Designing a nanobody against 4-hydroxy-tetrahydrodipicolinate reductase

How does a binder grip a surface where acids and bases crowd together among glycine-rich stretches and a few nonpolar groups? Charged side chains pay to shed their water, and a misplaced one can meet its own kind. That is the problem at this site on 4-hydroxy-tetrahydrodipicolinate reductase from Lactobacillaceae, an enzyme of lysine biosynthesis. All structures and binding outcomes here are computer predictions, with nothing measured.

Target sequence: MIKAIVSGFTGSMGQKVLAMINGESDLQLVGAFNPIIKSLDPADYDLDDSVKVFNDLSQIDIAADIWIDFSIPSAVFENTKFAIEHGIRPVIGTSGMSEEQVSELKELADSKKVGGIIASNFGVSAVLMMKFAQVAAKYFDHSEVLEFHHEDKLDAPSGTAMNTAKLIHEVQGKDQESNPNEQDKIGARGGDYHGIKIHAVRLPGFVADEEVIFGGQGETLTIKQSTTDRASFMKGVRIAISEVMKRDELIIGLEKII

Starting nanobody: QVQLVESGGGLVQPGGSLRLSCVDSRSFLSENVANWYRQAPGKERELVAALFIRGHPNYADSVKGRFTISRDNAKNTVYLQMRDLKPEDTAVYYCNLLDDDPSYRSPWGQGTQVTVSS

Residues are numbered sequentially along each chain, without an antibody numbering scheme. Mutations are always in the binder, and each mutant is compared with the baseline, the best design so far.

What happens with F52Q+Y104S, in CDR2 and CDR3? The result is a large predicted loss. The binder's Phe52 lies against the target's Thr10, Gln15 and Tyr45, and its Tyr104 against the target's Lys153. With both rings replaced by smaller polar groups, no reliable complex emerges. Lost packing is a plausible cause, but the two mutations cannot be judged separately, and neither is kept.

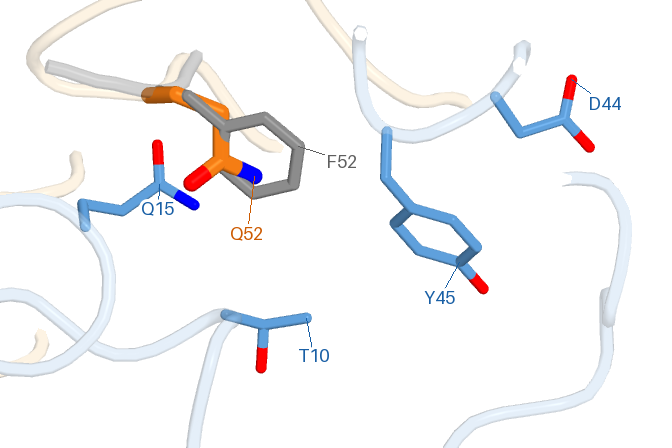
F52Q overlaid on the baseline pose near target Thr10, Gln15 and Tyr45, with the old side chain gray, the new one orange and target residues blue. The close-ups each come from a single predicted structure, whose polar contacts are dashed; some don't hold up in repeat predictions, and the text doesn't count them.

How does N58Y fare in CDR2? It brings a predicted gain. The binder's Asn58 makes a hydrogen bond to the backbone of the target's Asp44, whereas Tyr58 packs against both Asp44 and Tyr45. A broad ring resting on two residues seems to be worth more than one polar link that competes with water. N58Y enters the baseline.

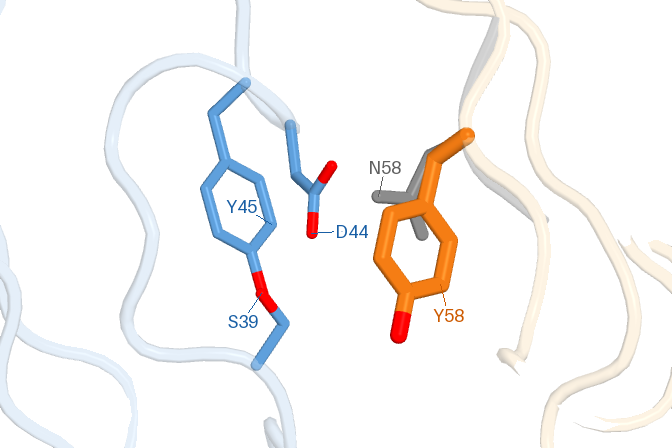
N58Y beside target Ser39, Asp44 and Tyr45.

What about A34S, in CDR1? Predicted binding is essentially unchanged. Neither alanine nor serine keeps a steady contact with the target, so the added hydroxyl apparently has nothing to offer the interface. The baseline retains Ala34.

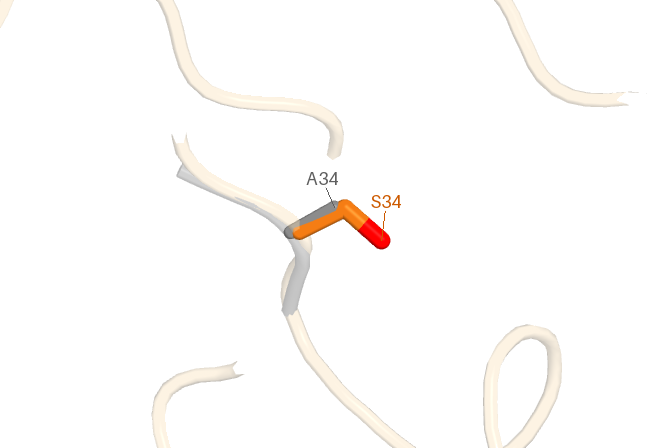
A34S, with no target residue near enough to draw.

What does R54Y do in CDR2? This is a predicted gain. The binder's Arg54 has no lasting partner, while Tyr54 settles against Gln15 and Ala19 on a target helix. A stiff ring probably covers the helix surface better than a flexible, charged chain, enough to outweigh a hydrogen bond lost between the binder's Asn32 and the target's Ser12. R54Y is carried forward alongside N58Y.

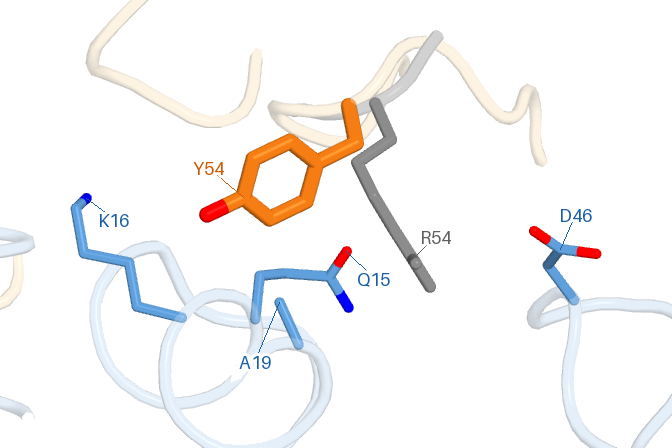
R54Y with target Gln15, Lys16, Ala19 and Asp46.

What follows from Y58E, back at position 58? A large predicted loss follows. The binder's Tyr58 rests on the target's Asp44 and Tyr45, and with glutamate there the complex has no dependable pose. The mutation removes the ring and brings a negative charge toward Asp44, so lost packing and repulsion may both contribute. Tyr58 stays.

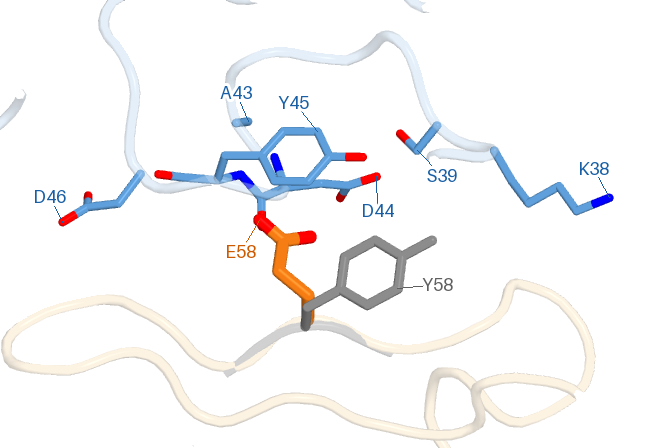
Y58E overlaid on the baseline pose near target Asp44, Tyr45 and Asp46.

How does Y54H, one ring for another, compare? It gives a large predicted loss. The binder's Tyr54 touches the target's Gln15 and Ala19, but His54 reaches only Ala19. The binder's Ile53 also leaves the target's Ser12, although its Glu31 gains a backbone hydrogen bond to the target's Lys16. The smaller, more polar ring seems to cover too little of the helix, and the baseline keeps tyrosine.

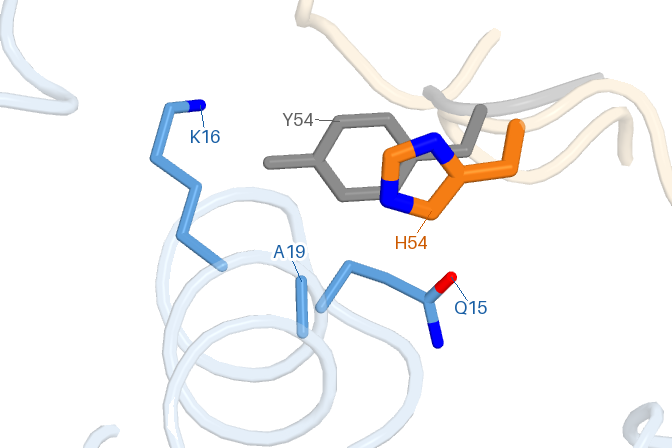
Y54H beside target Gln15, Lys16 and Ala19.

What is the effect of Y104E in CDR3? The predicted loss is large. The binder's Tyr104 packs against the target's Asp152 and Lys153. Glutamate might be expected to pair with that lysine, yet it finds no steady partner, perhaps because the target's Asp152 is so close. Two hydrogen bonds also go, from the binder's Asp100 to the target's Ser12 backbone and from its Ser103 to Lys153. The ring may help seat the whole loop, and it is retained.

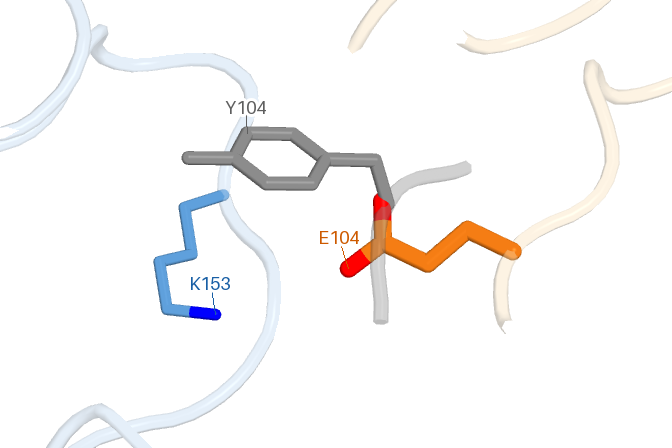
Y104E near target Lys153, with the earlier binder overlaid on the mutant's pose.

Where does F28S, in CDR1, lead? It leads to a large predicted loss. The binder's Phe28 lies on the target's His150, and the serine mutant has no trustworthy pose. Serine is probably too small to replace the ring, either against the histidine or in supporting the shape of CDR1. Phe28 remains.

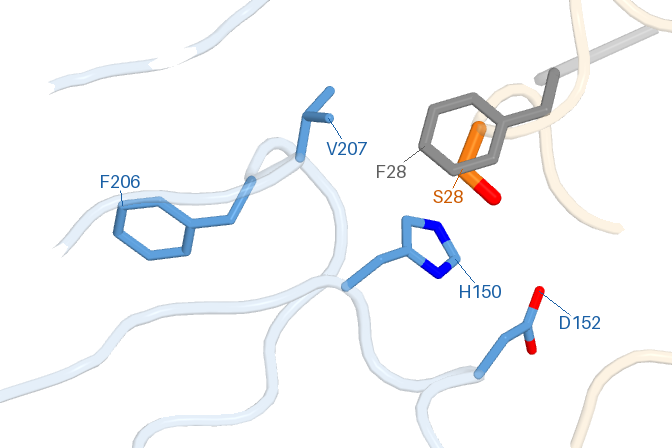
F28S overlaid on the baseline pose near target His150, Asp152 and Val207.

How does the pair F28I+Y54T perform? Together they produce a large predicted loss. The binder's Ile28 gives up the contact of Phe28 with the target's His150, and Thr54 only grazes the target's Asp46 where Tyr54 covers Gln15 and Ala19. The binder's Ile53 also parts from the target's Lys16. Hydrogen bonds gained by the binder's Glu31 and Asn32, to the target's Lys16 and Ser12 respectively, do not compensate. Both branched side chains may be too short, though their shares of the loss are unknown. Neither is adopted.

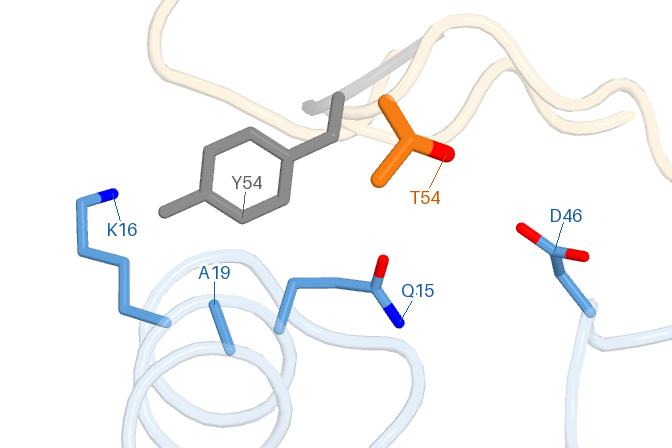
Y54T, from F28I+Y54T, with target Gln15, Lys16, Ala19 and Asp46.

What does S103R bring to CDR3? It brings a large predicted loss. The binder's Ser103 hydrogen-bonds to the target's Lys153 and pairs backbone to backbone with Leu154, while the arginine mutant cannot be placed with confidence. A long positive side chain may crowd this close approach and be repelled by the lysine. Ser103 is kept.

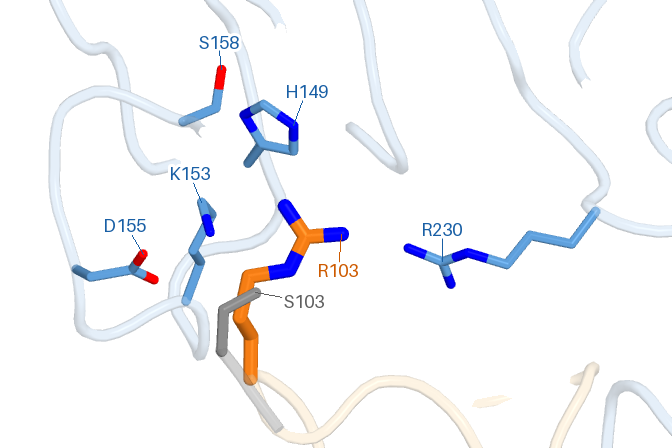
S103R near target His149, Lys153, Asp155 and Arg230.

What comes of E31D+L98F, in CDR1 and CDR3? The pair yields a predicted gain. The binder's Glu31 sits near the like charge of the target's Asp229, whereas the shorter Asp31 packs against the target's Lys16 and forms salt bridges with Lys16 and Arg230. The binder's Leu98 hardly reaches the target's Ser12, but Phe98 lies on Gly11, where the absence of a side chain can let a ring approach the backbone.

The contacts shift elsewhere too. The binder's Leu29 takes over from Phe28 on the target's His150 and makes a backbone hydrogen bond to Asp152, against which the binder's Arg105 now packs. Better charge pairing and added packing could each explain the gain, so neither mutation gets sole credit. Both join the baseline.

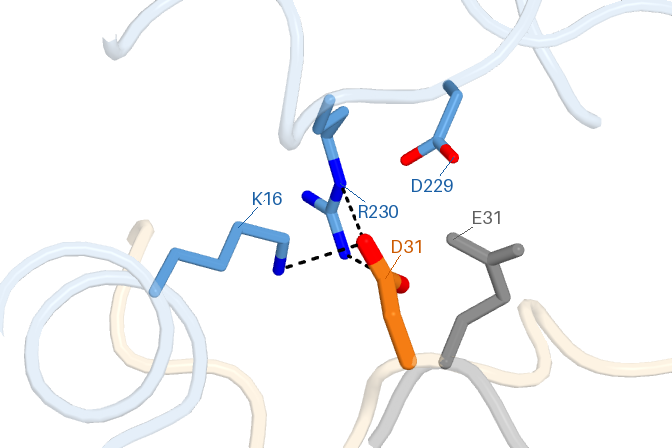
E31D, from E31D+L98F, with target Lys16, Asp229 and Arg230.

What happens when D31W follows? There is a large predicted loss. The binder's Asp31 bridges the target's Lys16 and Arg230, and with tryptophan no convincing pose is found. Although rings can lie against positive groups, this one cannot make salt bridges and may be too bulky for the space. Asp31 stays.

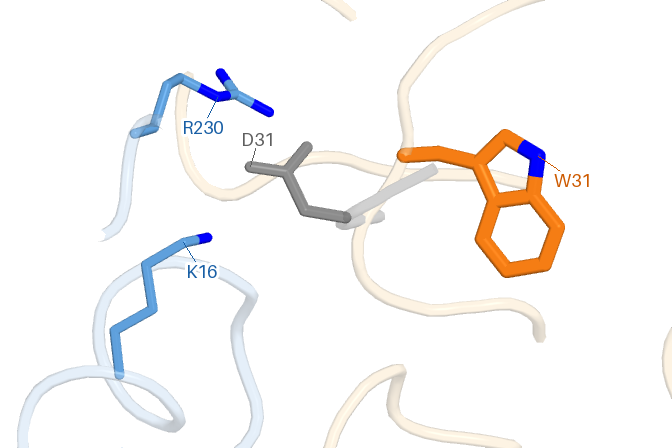
D31W overlaid on the baseline pose near target Lys16 and Arg230.

How does F52H fare in CDR2? The outcome is a large predicted loss. Of the three target residues under the binder's Phe52, His52 keeps Gln15 and releases Thr10 and Tyr45. The binder's Arg26 loses its salt bridge to the target's Glu151, and its Asp100 loses hydrogen bonds to the target's Ser12, with only new packing of binder Ser103 on target Lys153 in return. The nonpolar phenyl ring seems to steady contacts well beyond its own, and it is retained.

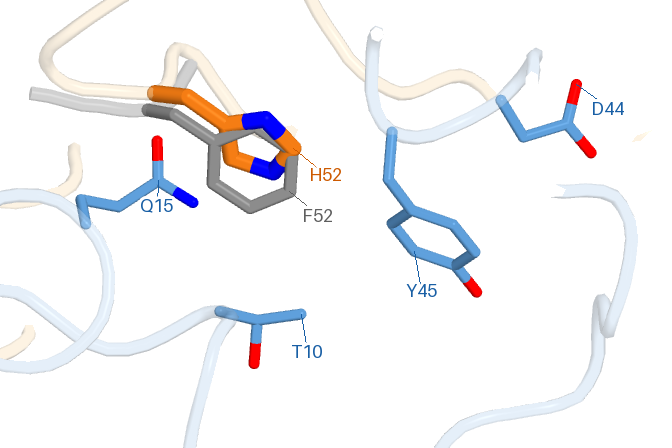
F52H with target Thr10, Gln15, Asp44 and Tyr45.

What does P102G do to CDR3? It causes a large predicted loss. The binder's Pro102 rests against the target's Pro73, and the glycine mutant has no reliable pose. Glycine removes that nonpolar contact and frees a backbone that proline restrains, so a looser loop may be part of the cost. The baseline keeps proline.

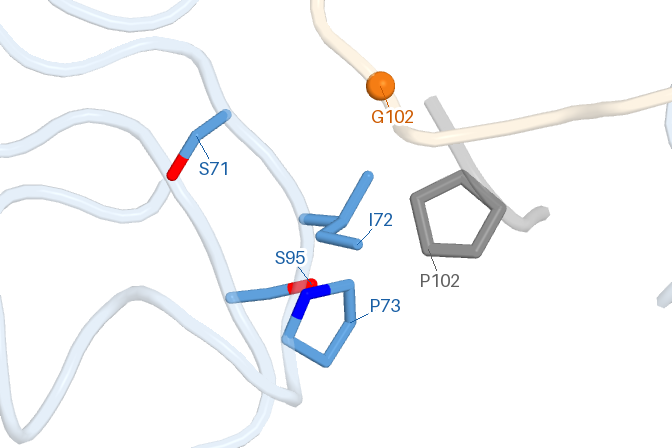
P102G overlaid on the baseline pose near target Ser71, Pro73 and Ser95.

What about F28E+D100Y, in CDR1 and CDR3? This mutant shows a large predicted loss. In the baseline, the binder's Phe28 only brushes the target's His150 and Asp152. Its Asp100 nestles against the target's Gly11, Ser12 and Met13, hydrogen-bonding to Ser12 and to the backbone of both Ser12 and Met13. No dependable complex forms after the two mutations. Tyrosine may be unable to reproduce that network, and glutamate may be repelled by Asp152, but the effects are not separable. Both are discarded.

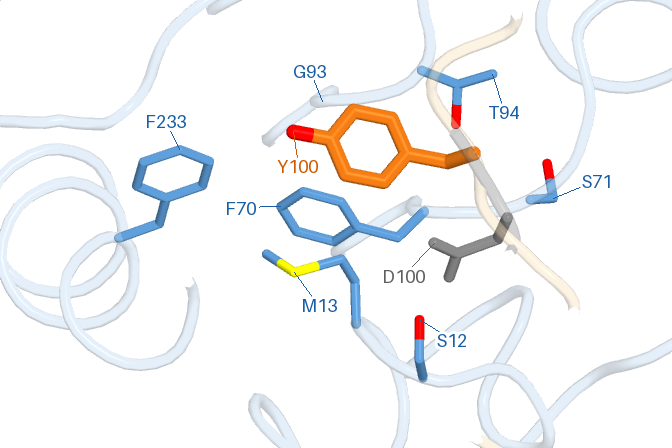
D100Y, from F28E+D100Y, near target Ser12, Met13, Phe70 and Ser71.

How does Y54W, with its larger ring, compare? It gives a predicted loss, milder than the others. In this baseline the binder's Tyr54 packs on the target's Lys16 and Ala19. Trp54 keeps Ala19 and hydrogen-bonds to the Gln15 backbone, but leaves Lys16. Elsewhere the binder's Arg26 gains a salt bridge to the target's Asp152, while its Pro102 slips off the target's Pro73. The extra bulk may shift the binder slightly, and Tyr54 stays.

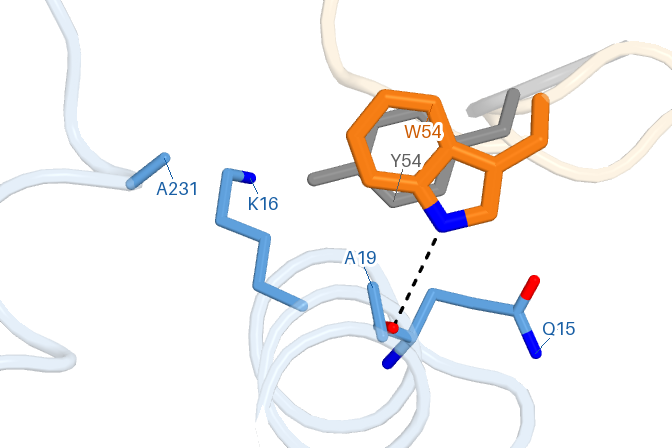
Y54W with target Gln15, Lys16, Ala19 and Ala231.

The best design overall carries E31D+R54Y+N58Y+L98F. It shows a large predicted gain in binding over the start, with a confidently modelled interface.

Final nanobody: QVQLVESGGGLVQPGGSLRLSCVDSRSFLSDNVANWYRQAPGKERELVAALFIYGHPYYADSVKGRFTISRDNAKNTVYLQMRDLKPEDTAVYYCNLFDDDPSYRSPWGQGTQVTVSS

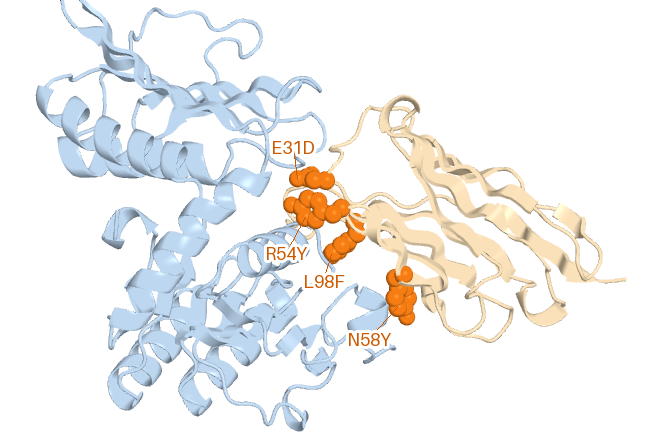
The whole final complex, with the target pale blue, the binder pale orange and the side chains that differ from the start as orange spheres.

What, then, does this target want from a binder? The predictions favor well-fitted rings in CDR2: Phe52 over the target's Thr10, Gln15 and Tyr45, Tyr54 on its Lys16 and Ala19, and Tyr58 on its Asp44 and Tyr45. In CDR1 they favor a short acid at 31, pairing with the target's Lys16 and Arg230, and retaining Phe28, even though its final contacts do little to explain why.

In CDR3 they favor Pro102 against the target's Pro73, a small polar Ser103 at its Lys153 and Leu154, and Tyr104 across its Asp152 and Lys153. The binder's Phe98 on target Gly11 and its Asp100 at target Ser12 and Met13 also belong to the favored design, though neither is tested alone.

The predictions argue against histidine at 52 or 54, tryptophan at 31 or 54, serine at 28, glycine at 102 and arginine at 103. They also disfavor trading the rings at 58 and 104 for acids, since both lie against a target aspartate.